Minibinder substitutions against the antitoxin RelB

The starting design is a 91-residue minibinder that lays its second and third helices against a mostly helical surface of its target, the addiction module antitoxin RelB from Alphaproteobacteria. All structures and outcomes here are computed predictions, and none has been verified by measurement.

Target sequence: MEFKRLSDKIIDAHKIACGENKHEIAALLLEALEYELSAIGGDKKEHREWSAAMDEAFNLHERTFGELK

Starting design: NAEVRAELRALMDEVREQMNELRRLARDLDAEDAEDAEIVIRVATRMLRRLAALAKTSDPREMRERIREKRKILNNNLRFAREDARAELAQ

Predicted starting complex, target first:
């Protein structure tokens, strides 16, 4: 989808930071993703894309650095 | 800082009520739509956990701004999900 370009870059950067075990950078990128995706005004399809993207990023983050409890 | 902790607790309570309402609606959805609702609930839960962790180490002004912004995100996301669920149930 054309409107995911900045979010796509943030997702890719977060993946790289996780792969390099850079916890602080990954945490900042994850929060940036939260803000960027929240700017989507939204029809149903865009909202589902937001939720799926955040879920995947959180899953990767927690697999890499552990869950917060 | 007692004010930040109280604001965070209030946000967490507000969000939990919205998640519970979404769970109630999801009981009557088909499997695909119920999964979508669960994704939203899981994301909201993780956002709250991260916010609570940040409150331990962040200055109060910065945390109040984060709480304000995350409240907007969480409320919008959960409201949209409930509206979607209600629309599916009305069909």
């Amino acid at each position: 989808m054309e409107f995911k370009r900045l979010s796509d870059k943030i997702i890719d950067a977060h993946k790289i930071a996780c792969g390099e075990n850079k916890h602080e950078i990954a945490a900042l990128l994850l929060e940036a993703l939260e803000y960027e995706l929240s700017a989507i005004g939204g029809d149903k399809k865009e909202h589902r894309e937001w939720s799926a993207a955040m879920d995947e990023a959180f899953n990767l983050h927690e697999r890499t650095f552990g869950e917060l409890k | 800082n007692a004010e930040v902790r109280a604001e965070l607790r209030a946000l967490m309570d507000e969000v939990r009520e919205q998640m519970n309402e979404l769970r109630r609606l999801a009981r009557d959805l088909d499997a695909e739509d119920a999964e979508d609702a669960e994704i939203v609930i899981r994301v909201a839960t993780r956002m709250l956990r991260r916010l609570a962790a940040l409150a331990k180490t962040s200055d109060p002004r910065e945390m109040r701004e984060r709480i304000r912004e995350k409240r907007k995100i969480l409320n919008n996301n959960l409201r949209f999900a409930r509206e979607d669920a209600r629309a599916e149930l009305a069909q």

On binder helix 2, D33 and D36 pair with target R48, while R42 and R46 pair with target D55. Binder I39, V43, M47 and R50 cover a strip that includes target S51, M54, F58 and L30. On binder helix 3, R66 and K70 meet the acidic patch of target E31 and E34, I73 rests on target Y35, N77 and F80 meet target H47, and D84 and E88 reach target K44. Each round modifies the template, meaning the best design so far.

1. The D36->N + R46->H variant is predicted to bind on par with the starting design, which remains the template. Binder N36 still lies against target R48 but cannot form a salt bridge. Binder H46 keeps target F58 and gives up the polar links to D55, N59 and E62. New salt bridges from binder D84 to target K44 and R48 may offset these losses.

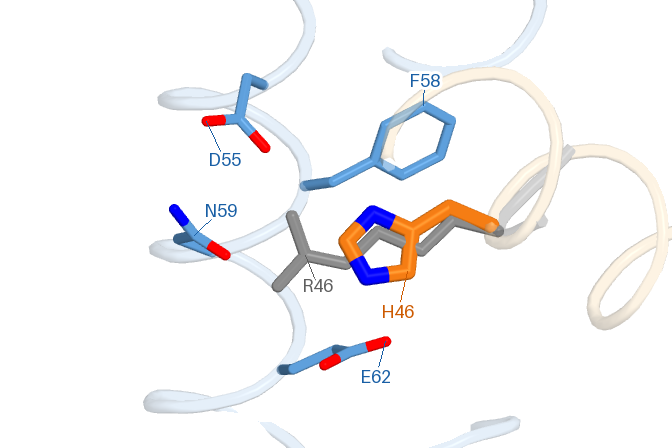
R46->H beside target D55, F58, N59 and E62, with the old side chain gray, the new one orange and target residues blue. Only one of the repeated predictions is pictured each time, with dashes for its possible hydrogen bonds; only those that persist from model to model count as bonds in the text.

2. Consider R42->K + L54->D. Predicted affinity is lowered relative to the template, and both are dropped. Binder K42 keeps the salt bridge to target D55. Binder L54 only grazes target E31, and D54 makes no lasting contact. A plausible cost is placing a carboxylate near an acidic target residue, though neither substitution is tested alone.

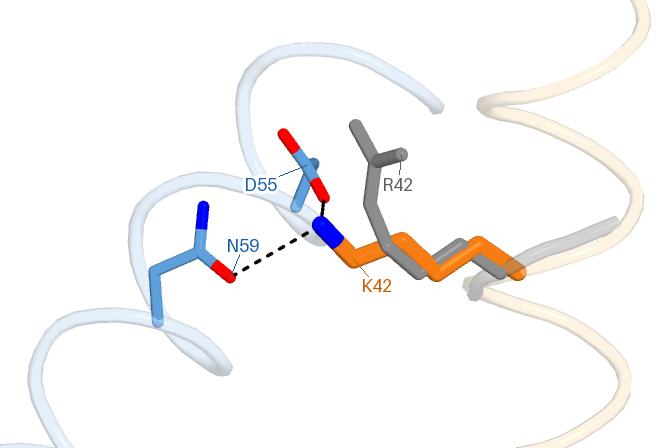
R42->K with target D55 and N59.

3. With R46->T + R49->M, the complex is expected to stay about as stable as before, so the template stands. The short T46 retains only target F58, and M49 leans on target L68 as the arginine does. As in round 1, the polar network of binder R46 appears dispensable, while its contact with the aromatic ring persists.

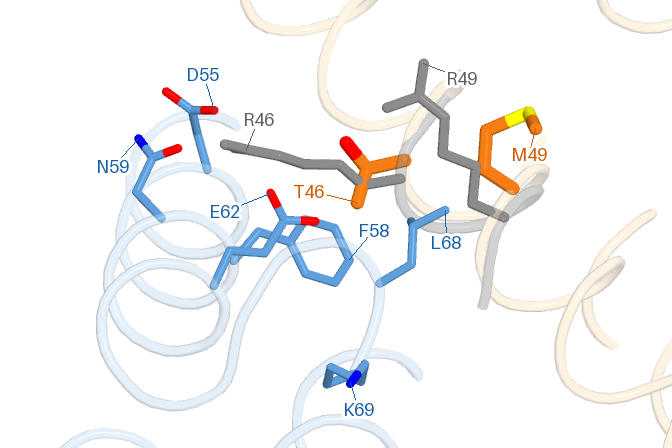
R46->T + R49->M with target D55, F58, E62 and L68.

4. As a result of R46->K + F80->I, predicted affinity is gained, and this variant becomes the template. Binder K46 keeps target F58, N59 and E62 but releases D55. Binder I80 covers target G42 and H47, as the phenylalanine does. Elsewhere, binder E32 and D33 gain salt bridges to target R48 and K44, respectively. These may contribute, since the local contacts do not explain the gain.

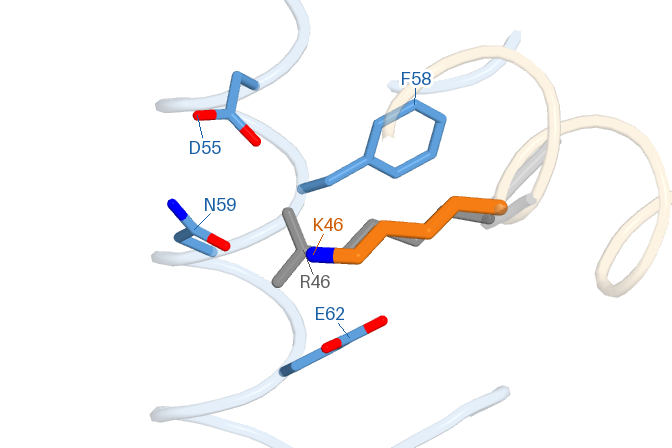
R46->K with target D55, F58, N59 and E62.

5. D30->N + I39->L, compared with the template, is predicted to enhance affinity, and both are carried forward. Binder position 30 sits in a loop with no stable target contact either way. Binder L39 adds target A52 to S51 and D55, and nearby binder K46 trades target E62 for D55 and L68. Leucine's branching may fit this patch of small side chains better, although an indirect effect of N30 cannot be excluded.

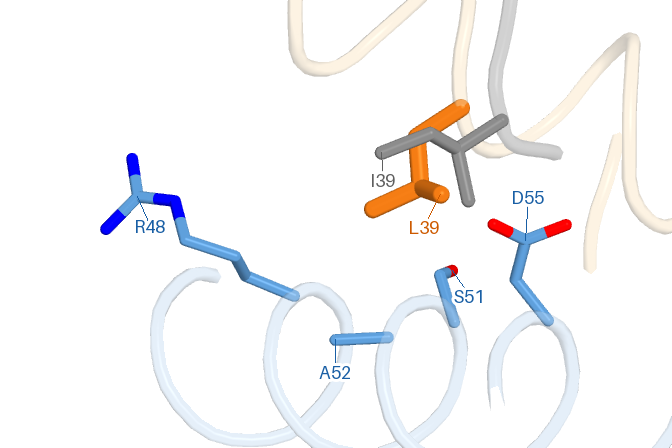
I39->L with target R48, S51, A52 and D55.

6. The N76->L + N77->T + D84->N variant is predicted to bind more weakly than the template and is set aside. Binder L76 remains at the fringe of target S38 and I40, T77 keeps target H47 and W50, and N84 settles against target K44. These contacts offer no clear explanation. Farther away, binder R50 loses its links to target A27 and E34, which may matter.

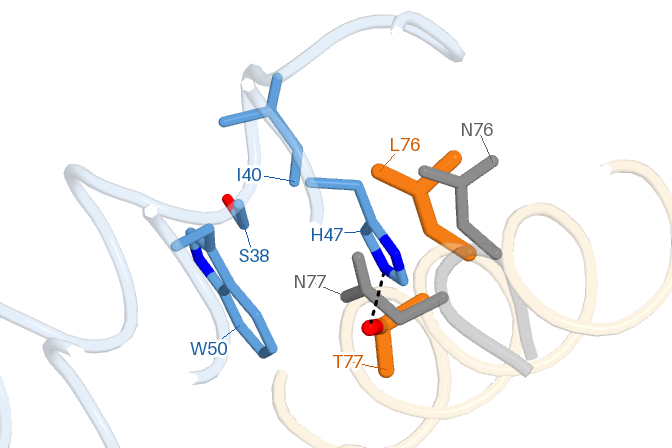
N76->L + N77->T with target S38, I40, H47 and W50.

7. Consider K46->R + K70->H. Modelled affinity is sharply lowered, and the template is kept. Binder R46 regains the salt bridge to target E62 but leaves L68. Binder H70 hydrogen-bonds to target E34 and touches Y35, without the lysine's salt bridges to E31 and E34. The shorter, mostly neutral histidine may offer too little in exchange, but the variant also undoes part of round 4, so the blame cannot be assigned.

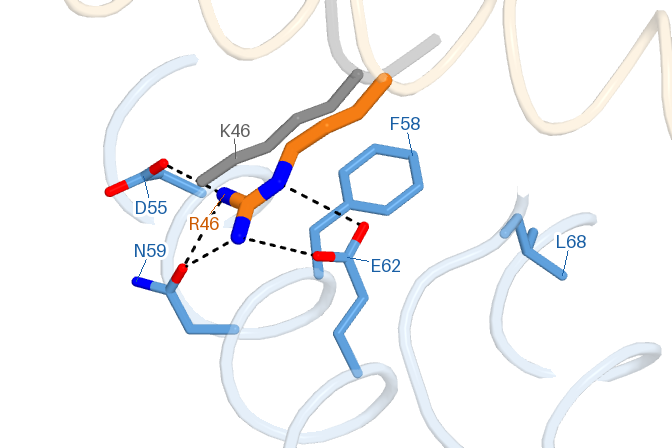
K46->R with target D55, F58, N59, E62 and L68.

8. Owing to V43->Y + N77->Q, the modelled complex weakens greatly, and neither is retained. Binder V43 nestles among target W50, S51, M54 and D55, whereas Y43 reaches only M54 and F58. Binder Q77 keeps a hydrogen bond to target H47 and adds one to the S38 backbone, but leaves W50. Tyrosine is probably too large for the niche that valine fills.

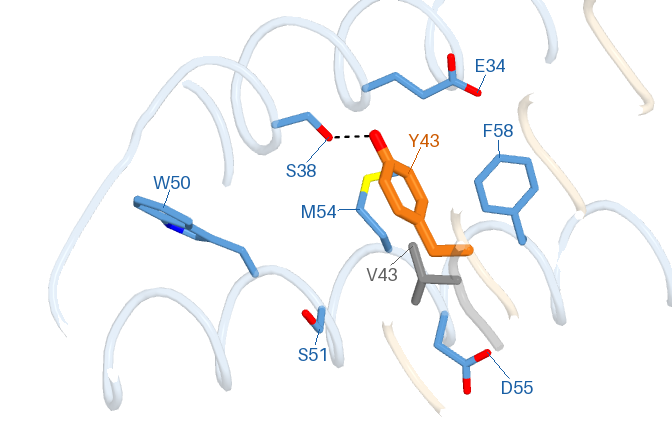
V43->Y with target W50, S51, M54, D55 and F58.

9. As a result of M47->F + L54->D + I80->H, much predicted affinity is lost, and the template is unchanged. Binder F47 still meets target F58, and H80 still meets target H47. Binder D54 gives up the leucine's contact with target K69 and puts a negative charge close to target E31. Repulsion there would agree with round 2, though the two new rings may add to the cost.

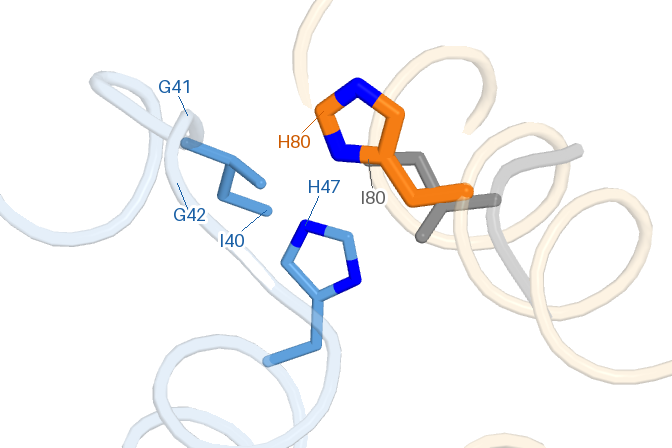
I80->H with target I40, G41, G42 and H47.

10. D36->L + I80->V is predicted to preserve affinity, and the template stays. Binder L36 exchanges the salt bridge to target R48 for nonpolar contact along K44 and R48, whose long carbon chains can accommodate a leucine. The smaller V80 still reaches target H47. Together with round 1, this suggests that binder position 36 need not be charged.

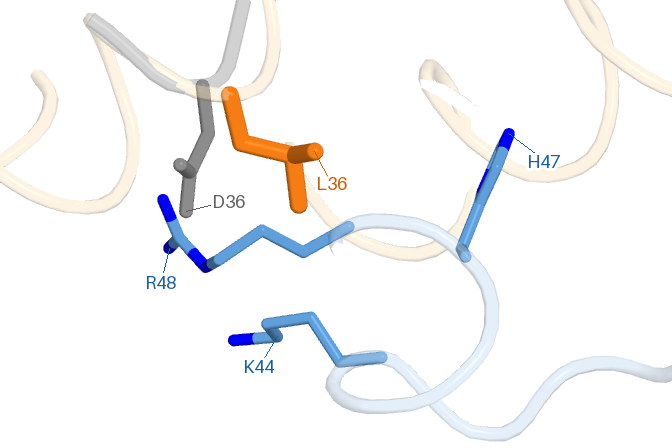
D36->L with target K44, H47 and R48.

11. The D36->V + V43->Y variant is expected to bind far more weakly than the template and is discarded. Binder V36 stays against target R48 without the salt bridge, a loss tolerated in earlier rounds. Binder Y43 again abandons target W50, S51 and D55, this time gaining a hydrogen bond to E34. Its presence in the large drops both here and in round 8 makes it the likelier cause.

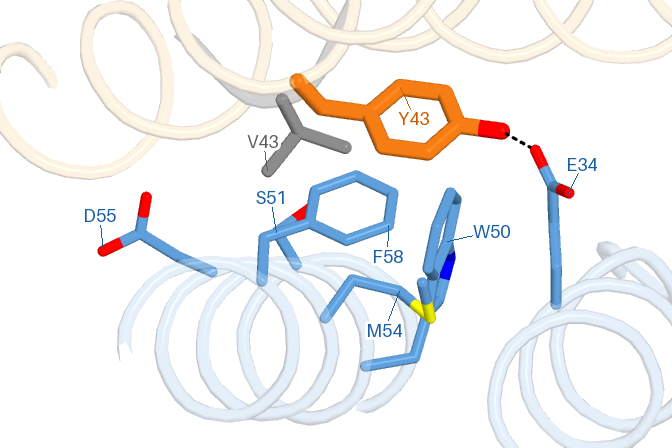
V43->Y with target E34, W50, S51, M54, D55 and F58.

12. Consider I73->H + N76->T. Computed affinity falls far below that of the template, which is kept. Binder H73 touches target Y35 and S38 just as isoleucine does, and T76 loses only a glancing contact with target S38 and I40. So little change in partners hardly explains the drop. Possibly a polar ring is costly where an aliphatic side chain had covered the target tyrosine.

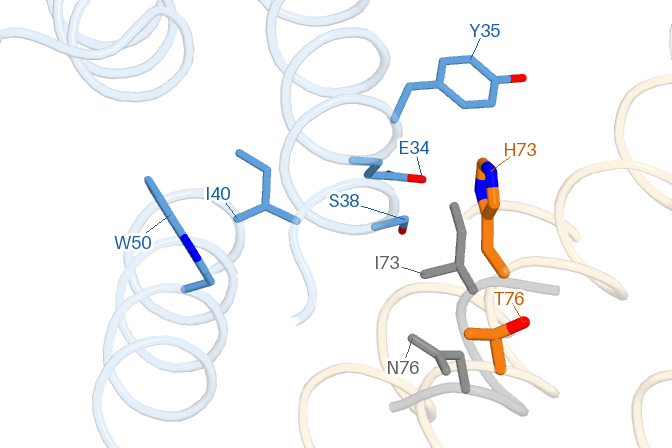
I73->H + N76->T with target Y35, S38 and I40.

13. Owing to D33->N + R42->N + I73->M, the complex is expected to weaken greatly, and all three are dropped. The asparagines at binder positions 33 and 42 forfeit salt bridges to target K44 and D55, respectively, and scarcely reach the surface. Binder M73 shifts from target Y35 toward E34. Lost charge pairing, altered packing or both could be responsible.

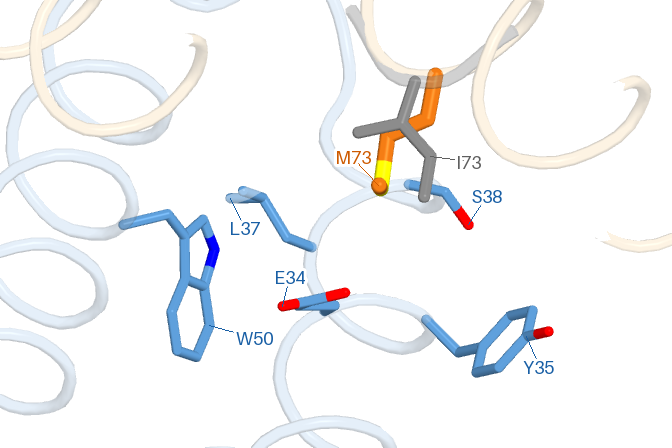
I73->M with target E34, Y35, L37 and S38.

14. As a result of K70->Y + N77->Y + D84->L, predicted affinity is gained, and all three enter the template. Binder Y70 gives up the lysine's salt bridges but lies against target E34 and Y35 and hydrogen-bonds to E34. Binder Y77 leaves target W50 to span L37, I40 and H47, with hydrogen bonds to H47 and S51. Binder L84 covers target K44 and H47, which the aspartate only brushes. Broader nonpolar burial along helix 3 is a likely reason, though no single substitution can be credited.

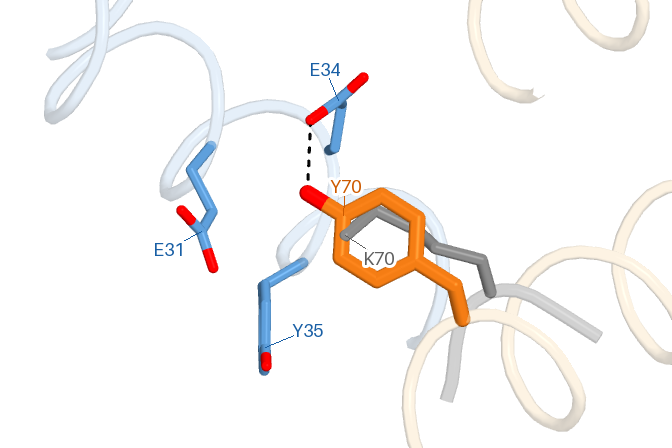
K70->Y with target E31, E34 and Y35.

15. E32->Y + M47->N, compared with the new template, is predicted to reduce affinity greatly and is not adopted. Binder Y32 replaces a salt bridge to target R48 with a hydrogen bond. Binder N47 keeps target F58 but loses the methionine's reach to E34 and L37. A short amide probably suits this largely hydrophobic spot poorly, and the lost charge pair may compound the effect.

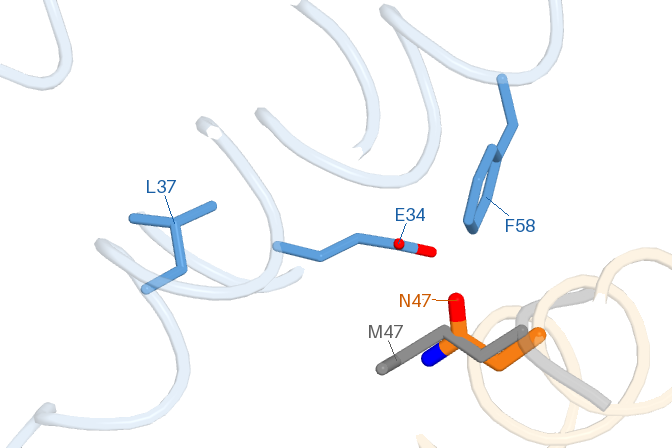
M47->N with target E34, L37 and F58.

16. The D36->N + L39->W + I73->T variant is predicted to show much weaker binding, so the template stands. Binder N36 loses the salt bridge to target R48, while W39 keeps the leucine's partners and adds R48. Binder T73 keeps target L37 but trades Y35 for S38. Every replacement of binder I73 so far accompanies a large drop, which casts suspicion on threonine, although crowding by tryptophan is also possible.

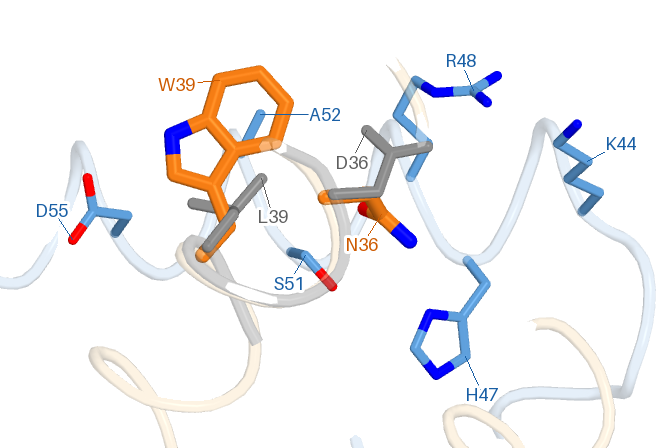
D36->N + L39->W with target R48, S51, A52 and D55.

17. Consider R50->H + Y70->E + E88->Q. Predicted affinity is lowered relative to the template, and none is kept. Binder R50 stretches across target L30, E31, E34 and L68 and pairs with E34, whereas H50 touches only F58. Binder E70 brings a like charge close to target E34, and Q88 loses the salt bridge to target K44. Each change plausibly worsens the match of charges.

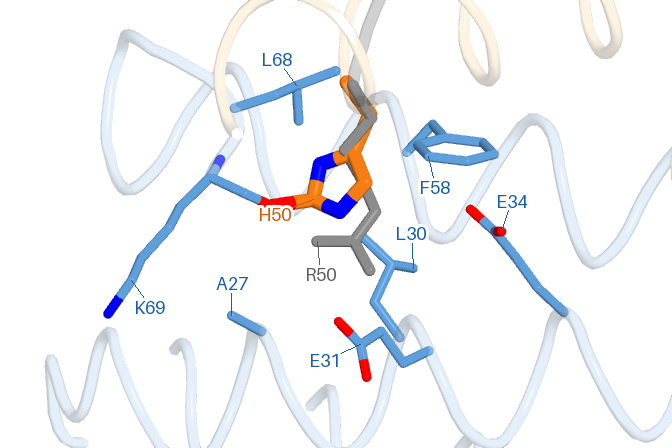
R50->H with target L30, E31, E34, F58 and L68.

18. Owing to M47->K + R50->L, the modelled complex weakens greatly, and the template is retained. Binder K47 gains a salt bridge to target E34 but leaves L37. Binder L50 touches target F58 and L68 and loses L30, E31 and E34. Moving the positive charge to position 47 seems a poor exchange, perhaps because it partly buries a lysine while removing the arginine's long reach.

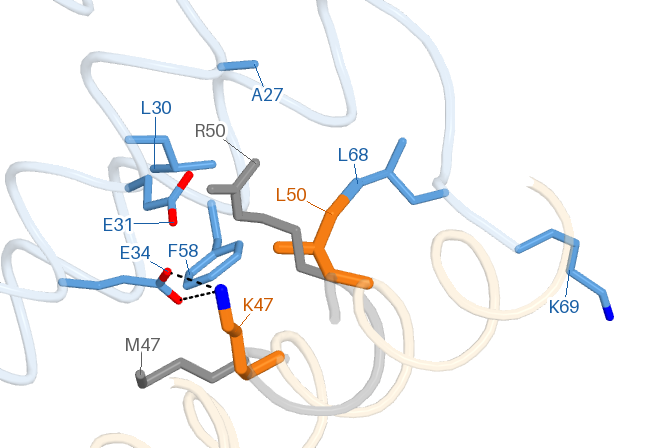
M47->K + R50->L with target L30, E31, E34, F58 and L68.

The best design overall is the template from round 14, which is predicted to bind far better than the start, with a confidently modelled interface. It carries D30->N + I39->L + R46->K + K70->Y + N77->Y + F80->I + D84->L.

Final design: NAEVRAELRALMDEVREQMNELRRLARDLNAEDAEDAELVIRVATKMLRRLAALAKTSDPREMRERIREYRKILNNYLRIARELARAELAQ

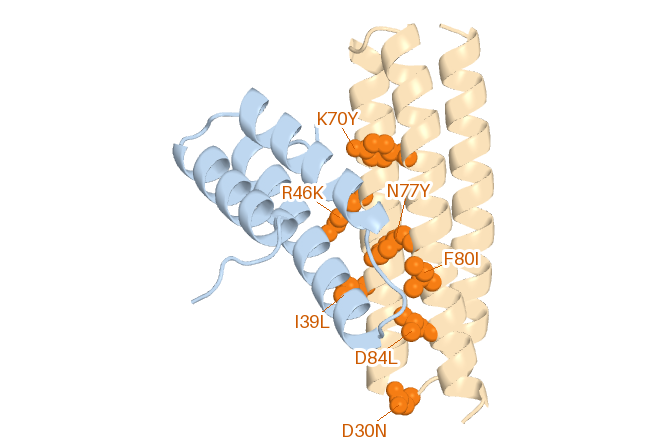
The final complex, with the target pale blue, the binder pale orange and side chains that differ from the start as orange spheres.

The predictions favor a closely fitted nonpolar center with complementary charges around it. On binder helix 2, that means leucine at 39 over target S51 and A52, a small valine at 43 against target M54, and methionine at 47 between target L37 and F58. On helix 3, they favor isoleucine at 73 against target Y35, tyrosines at 70 and 77 that combine packing with hydrogen bonds, and aliphatic residues at 80 and 84 near target H47. Around this center, basic binder residues at 42, 50 and 66 face target D55, E34 and E31, and acidic ones at 32, 33 and 88 face target R48 and K44. Binder positions 36, 46 and 49 appear more tolerant, although lysine is the residue carried forward at 46.

The predictions disfavor a bulky ring at binder position 43, polar or charged side chains at 47, the tested replacements of I73 and R50, and acids at 54 or 70 beside target E31 and E34. Because every round combines substitutions, these preferences for individual positions remain inferences.